The starting design was a 69-residue minibinder that laid its first and third helices against strands and loops of a bacterial DUF2442 domain-containing protein.

Target sequence: MLKVKKVQPNRNLTLNVELSDGRVGAFDMKPFVNKGVFVVLHDYDNFKKVRPFLSGVVWDNGADLSADTISCGLLSPNFKHSQDRVTKF

Starting design: DDDDDDEEILEMIRSFFRAVLAIKDSKIIKIAFKIIKIIFKKKNLLRNKKGRELMKILPLKKNFYISNQ

Co-folded model of the target and the binder:
């Protein structure tokens, strides 16, 4: 099952994400923060309080996203070790 | 591998309740939450840390939709 392993909030309303299949990329929250429970996440003090939860992520107010939603919208994903050509050789 | 089995059940419950919230009907939301509490009891899901976390989160979403409707 695909899972979010790490999540890091950024001040530009994006999340840096590492998925369980090794993908690393950014997820844009701007389309979400105008809707429902996500509206309070315009405030970075709320947005920064994100953590991995089950397969996805959750915020303190109960807003959550699944790993599938995150993976479908992941910007410019790469694999954690697949692009690294200088540190090994 | 009981924790992995519980996690799949918890993910199914989370996805189910997300779909229920999209209906935006407070009676349906309340009924669905009652059903979820019954499942938690029958499956003993509060033994799992992730189950306890989910049981804290679901009421926040339920109350948001009921209070703001």
């Amino acid at each position: 099952m695909l899972k979010v392993k790490k999540v890091q909030p950024n001040r530009n309303l994006t999340l840096n994400v590492e998925l369980s299949d090794g993908r690393v990329g950014a997820f844009d929250m701007k389309p979400f923060v105008n809707k429902g429970v996500f509206v309070v996440l315009h405030d970075y003090d709320n947005f920064k309080k994100v953590r991995p939860f089950l397969s996805g992520v959750v915020w303190d107010n109960g807003a959550d996203l699944s790993a599938d939603t995150i993976s479908c919208g992941l910007l410019s994903p790469n694999f954690k070790h697949s692009q690294d050509r200088v540190t090994k050789f | 591998d009981d924790d992995d089995d519980d996690e799949e059940i918890l993910e199914m419950i989370r996805s189910f309740f997300r779909a229920v919230l999209a209906i935006k009907d407070s009676k349906i939301i309340k009924i669905a939450f009652k059903i979820i509490k019954i499942i938690f009891k029958k499956k003993n899901l509060l033994r799992n840390k992730k189950g306890r976390e989910l049981m804290k989160i679901l009421p926040l979403k339920k109350n948001f939709y009921i209070s703001n409707q």

Helix 1 supplied mostly polar contacts: E7 paired with target K3, E11 hydrogen-bonded to target S55, and R14 and R18 formed salt bridges with target D64. On helix 3, E53, L54 and I57 gathered around target F53, while F64 and Y65 rested against target V37. All structures and shifts in binding described here were computed from modelled interfaces, not measured.

## Candidate 1

Changing E to M at position 7 and E to P at position 53 gave a binder predicted to bind far more weakly. The glutamates had contacted target K3 and F53, respectively, and the candidate could not be placed reliably. A lost salt bridge or proline's disruption of helix 3 could have been responsible.

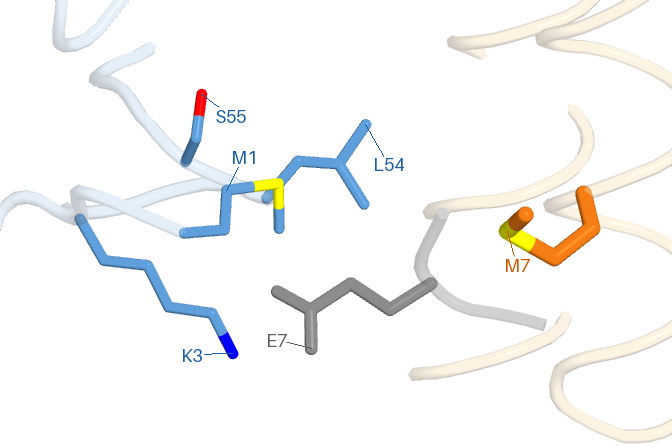
E to M at position 7, overlaid on the earlier pose, with the old side chain gray, the new one orange and target M1, K3, L54 and S55 blue. In every panel, a dashed line is a polar contact in that particular model; some don't hold up in repeat predictions, and the text doesn't count them.

## Candidate 2

With N to S at position 48, predicted binding was about the same. Neither loop residue made steady contact with the target. Binder L54 lost its contact with target L54, apparently at little cost, and the starting sequence remained the working design.

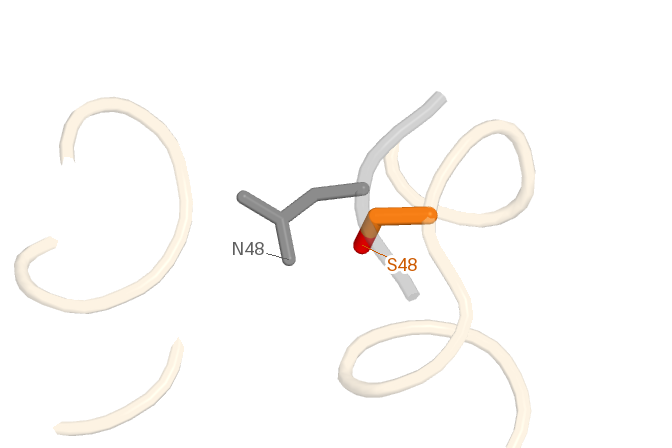
N to S at position 48, with no target residue near enough to draw.

## Candidate 3

This candidate combined R to L at position 14, D to E at position 25 and I to T at position 57, and was predicted to bind far more weakly. No dependable pose emerged. R14 had touched target L54, D64 and S66, and I57 had nestled against target F53, V58 and G62, making these likelier sources of the loss than position 25, which lay outside the interface.

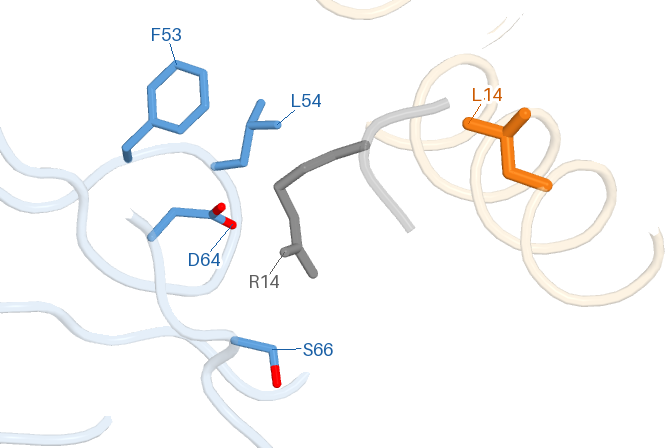
R to L at position 14, overlaid on the earlier pose beside target F53, L54, D64 and S66.

## Candidate 4

Changing M to L at position 12 and F to L at position 16 left predicted binding essentially unchanged. Although both lay on helix 1, neither engaged the target steadily before or after, which probably explained the tolerance. The changes were not kept.

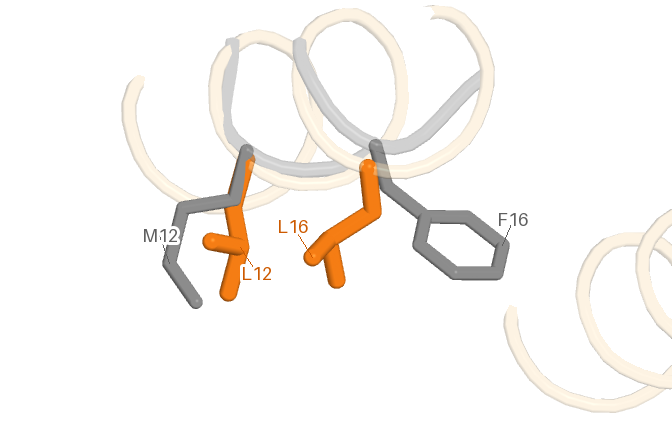
M to L at position 12 and F to L at position 16, with no target residue in range.

## Candidate 5

Much weaker binding was predicted for R to Y at position 18, L to Y at position 54 and L to T at position 60. R18 had held target D64 through both charge and a backbone hydrogen bond, and tyrosine could not replace the charge. The leucines had covered target F53, L54 and N61. With the changes made together and the new pose uncertain, their effects could not be separated.

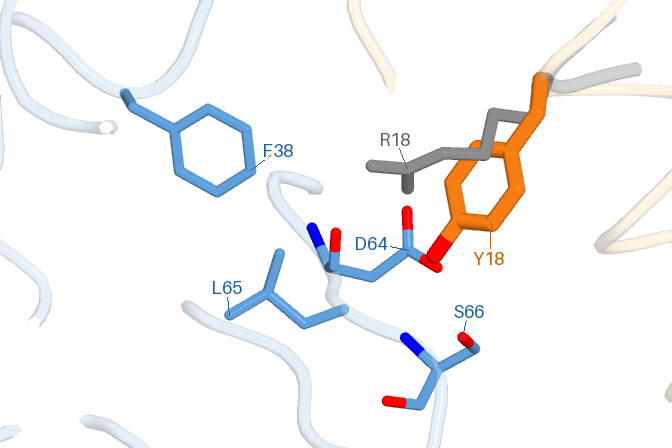
R to Y at position 18, overlaid on the earlier pose near target F38, D64, L65 and S66.

## Candidate 6

With E to A at position 11 alone, the binder was predicted to bind more weakly. Glutamate had hydrogen-bonded to both the backbone and side chain of target S55. Alanine's methyl group could do neither, a likely cause of the loss, although no reliable pose was available to confirm it.

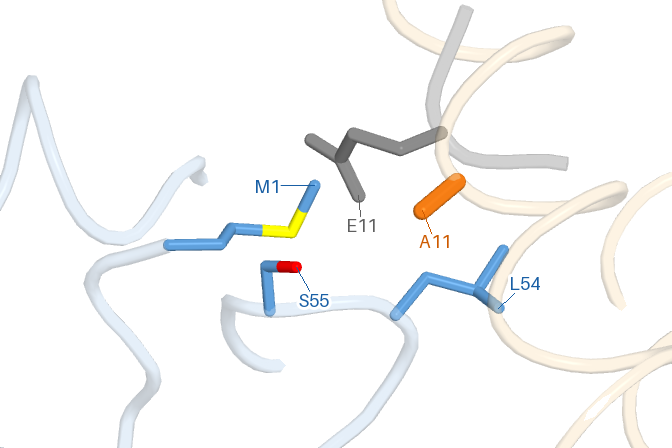
E to A at position 11, beside target M1, L54 and S55.

## Candidate 7

Combining E to A at position 11, E to I at position 53 and I to D at position 57 made predicted binding far weaker. The candidate had no well-defined placement. Beyond giving up the bonds to target S55, it put a charge where isoleucine had met target F53 and V58, and burying a carboxylate on such a nonpolar surface would probably be costly.

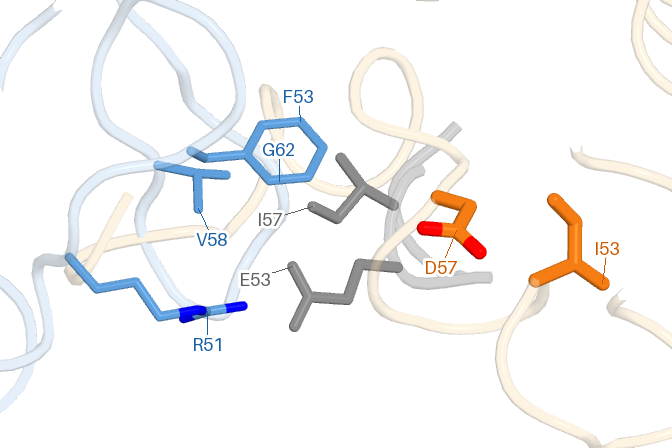
I to D at position 57 and E to I at position 53, overlaid on the earlier pose near target R51, F53, V58 and G62.

## Candidate 8

Changing R to Q at position 14 gave a binder predicted to bind far more tightly. Arginine had lain against target L54 and S66 and formed a salt bridge with target D64. Glutamine touched target L54 and D64 and hydrogen-bonded to the latter, while binder L54 lost contact with target L54.

Because binder R18 and K61 already paired with that aspartate, a shorter, neutral side chain may have eased the crowding of positive charge while preserving a polar bond. This became the working design.

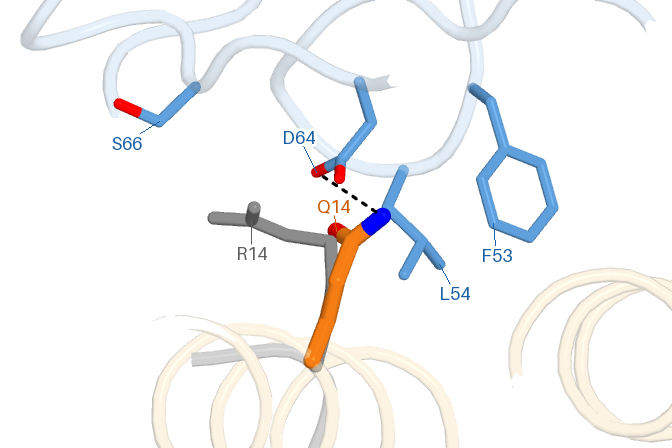
R to Q at position 14, among target F53, L54, D64 and S66.

## Candidate 9

The next candidate carried E to Q at positions 8 and 11 and I to Q at position 57. It was predicted to bind far more weakly, and its pose was unresolved. E8 had only grazed target M1, so the likelier causes were altered bonding to target S55 and a polar amide facing target F53 and V58.

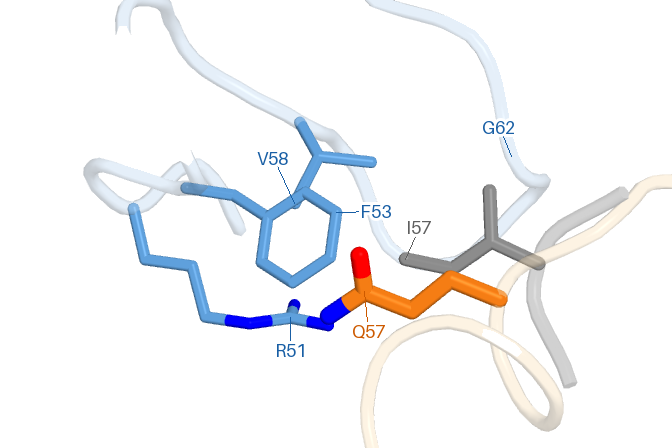
I to Q at position 57, overlaid on the earlier pose beside target R51, F53, V58 and G62.

## Candidate 10

On its own, E to P at position 53 greatly weakened predicted binding. In the working design, E53 had leaned on target F53 and formed a salt bridge with target R51; the candidate found no convincing pose. Proline lacked both the charge and the backbone NH needed for helical hydrogen bonding, so it may have disturbed helix 3 as well.

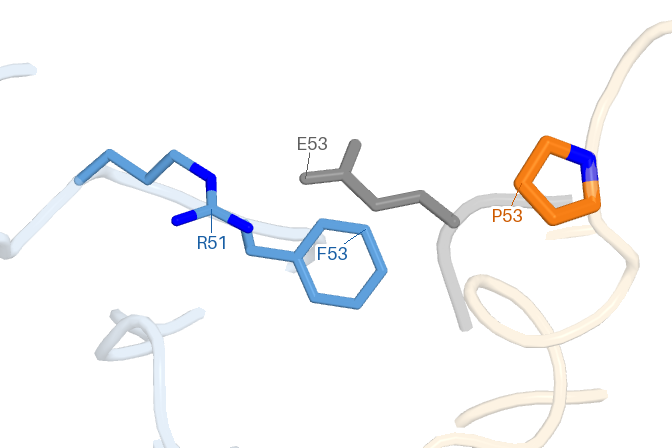
E to P at position 53, overlaid on the earlier pose beside target R51 and F53.

## Candidate 11

With K to G at position 24 and K to F at position 62, the binder was predicted to bind more tightly. Neither position, one in a loop and the other on helix 3, touched the target steadily before or after, so the contacts did not explain the gain. Both changes entered the working design.

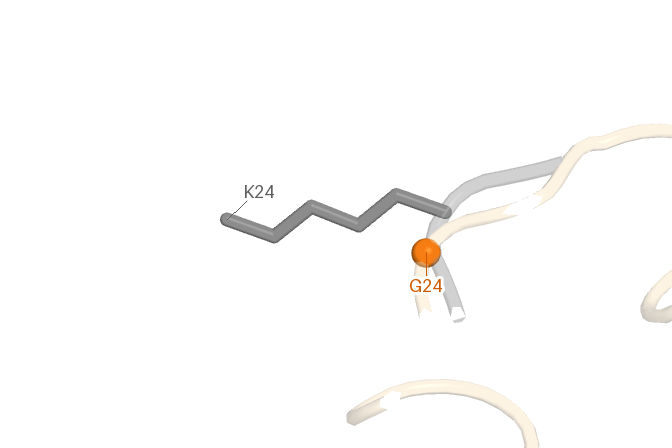
K to G at position 24, with no target residue close enough to show.

## Candidate 12

Weaker binding was predicted after changing Q to L at position 14. Leucine still touched target L54 and D64 but lost the hydrogen bond to the aspartate. A new bond from binder K61 to the backbone of target G62 evidently did not compensate, suggesting that glutamine's amide mattered as well as its bulk.

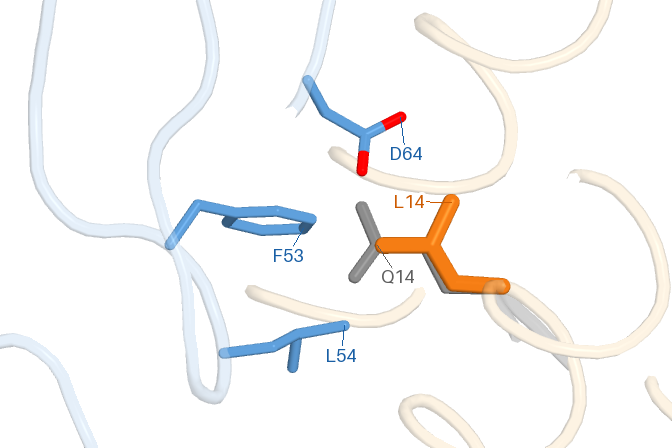
Q to L at position 14, beside target F53, L54 and D64.

## Candidate 13

Pairing E to M at position 11 with Y to N at position 65 produced a candidate predicted to bind far more weakly. Methionine preserved glutamate's packing against target M1, L54 and S55, but not its hydrogen bonds. Asparagine gave up tyrosine's contact with target V37 and merely brushed target G36. Either loss could have contributed.

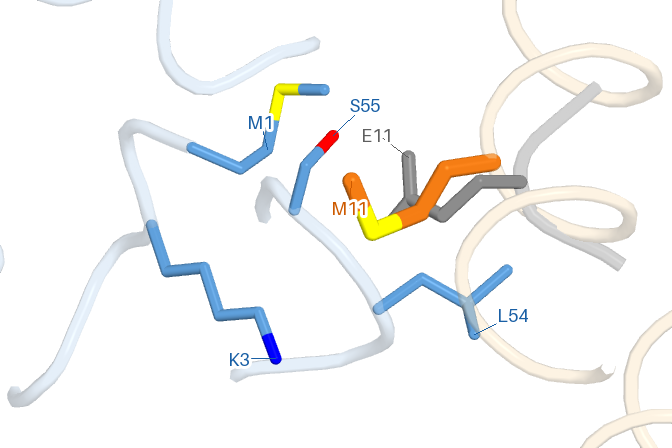
E to M at position 11, near target M1, K3, L54 and S55.

## Candidate 14

After Y to L at position 65 alone, the binder was predicted to bind much more weakly. Tyrosine had rested on target V37, whereas leucine made no lasting contact. Hydrophobicity alone thus seemed insufficient, and the ring's reach and broad face probably mattered.

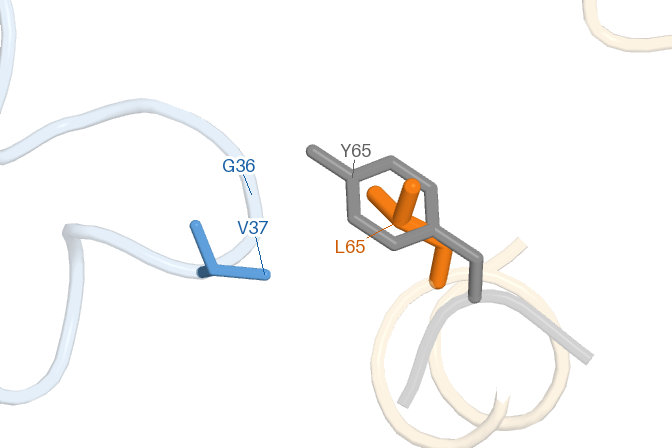
Y to L at position 65, beside target G36 and V37.

## Candidate 15

Changing D to N at position 1, D to S at position 25 and S to K at position 26 tightened predicted binding. None of these residues, old or new, made steady contact with the target, leaving the gain unexplained. Together they shifted the binder's charge in the positive direction, which might have acted indirectly. All three were carried forward.

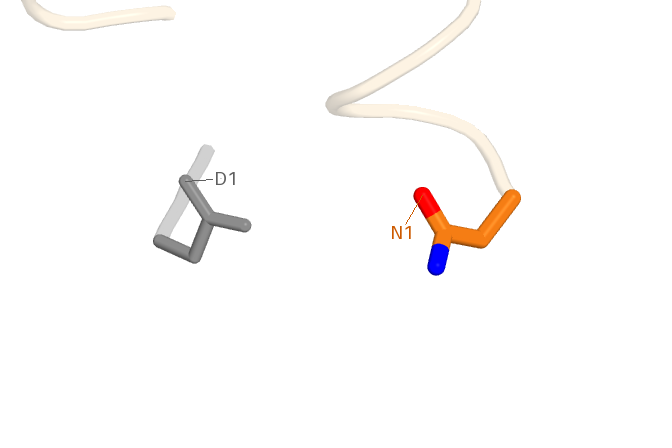
D to N at position 1, with the old binder overlaid on the new pose and no target residue in range.

## Candidate 16

A candidate with E to D at position 7 and Q to A at position 14 was predicted to bind far more weakly. Aspartate retained the salt bridge to target K3, but alanine lost target D64 and scarcely reached target L54. Binder E11 and R18 also lost packing against target S55 and S66, respectively, although binder L54 regained target L54. The contacts pointed toward position 14 without ruling out position 7.

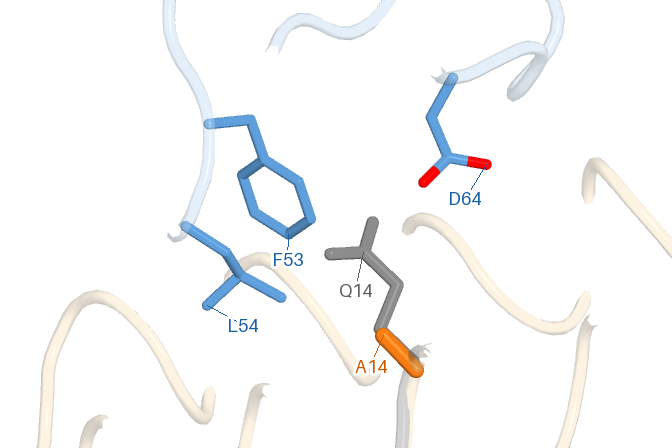
Q to A at position 14, near target F53, L54 and D64.

## Candidate 17

Together, Q to R at position 14, R to K at position 18 and L to K at position 54 made predicted binding far weaker. No trustworthy pose resulted. Restoring arginine reversed an earlier gain, K18 may have paired differently with target D64, and K54 put a charge where leucine had met target F53. Any of these could have played a part.

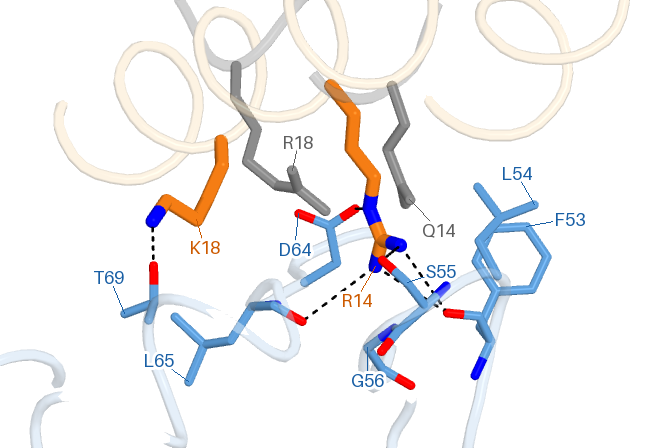
Q to R at position 14 and R to K at position 18, near target residues including L54, D64 and L65.

## Candidate 18

With E to K at position 8, the binder was predicted to bind about as tightly as before. Neither side chain held a steady contact with the target, which probably explained why reversing the charge mattered so little. The change was not kept.

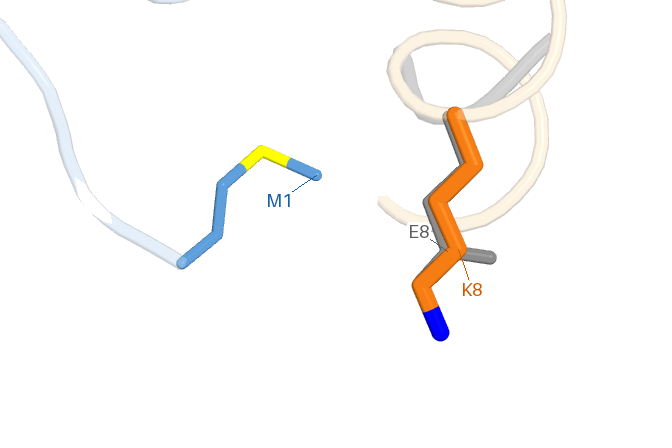
E to K at position 8, near target M1.

## The resulting design

The best design overall was candidate 15, predicted to bind far more tightly than the start, with a confidently modelled interface. It carried D to N at position 1, R to Q at position 14, K to G at position 24, D to S at position 25, S to K at position 26 and K to F at position 62.

Final design: NDDDDDEEILEMIQSFFRAVLAIGSKKIIKIAFKIIKIIFKKKNLLRNKKGRELMKILPLKFNFYISNQ

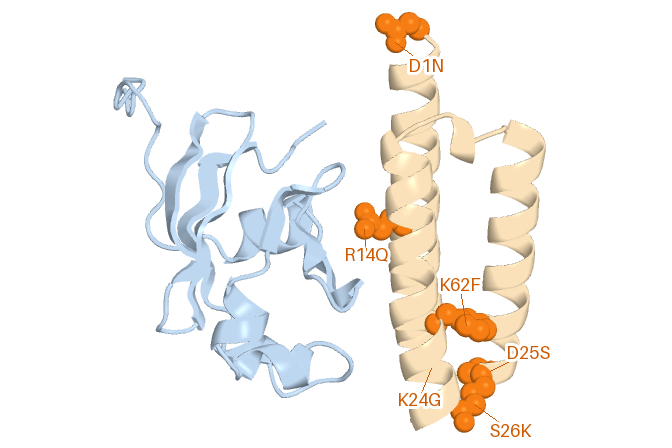
The final complex, with the target pale blue, the binder pale orange and side chains that differ from the start as orange spheres.

On helix 1, the predictions favored hydrogen-bonding side chains. Glutamine at position 14, facing target D64, outperformed both arginine and leucine, and glutamate at position 11, bonded to target S55, outperformed alanine. Salt bridges from E7 to target K3, and from R18 and helix 3's K61 to target D64, persisted, although their individual worth was not isolated.

On helix 3, the predictions favored tyrosine over leucine at position 65, where it joined F64 against target V37. They were also consistent with a need for nonpolar side chains at binder positions 54 and 57 over target F53, though that evidence came only from combined changes. The modelled results argued against proline at position 53, polar or charged residues at position 57, removing the ring at position 65, and side chains unable to hydrogen-bond at positions 11 and 14.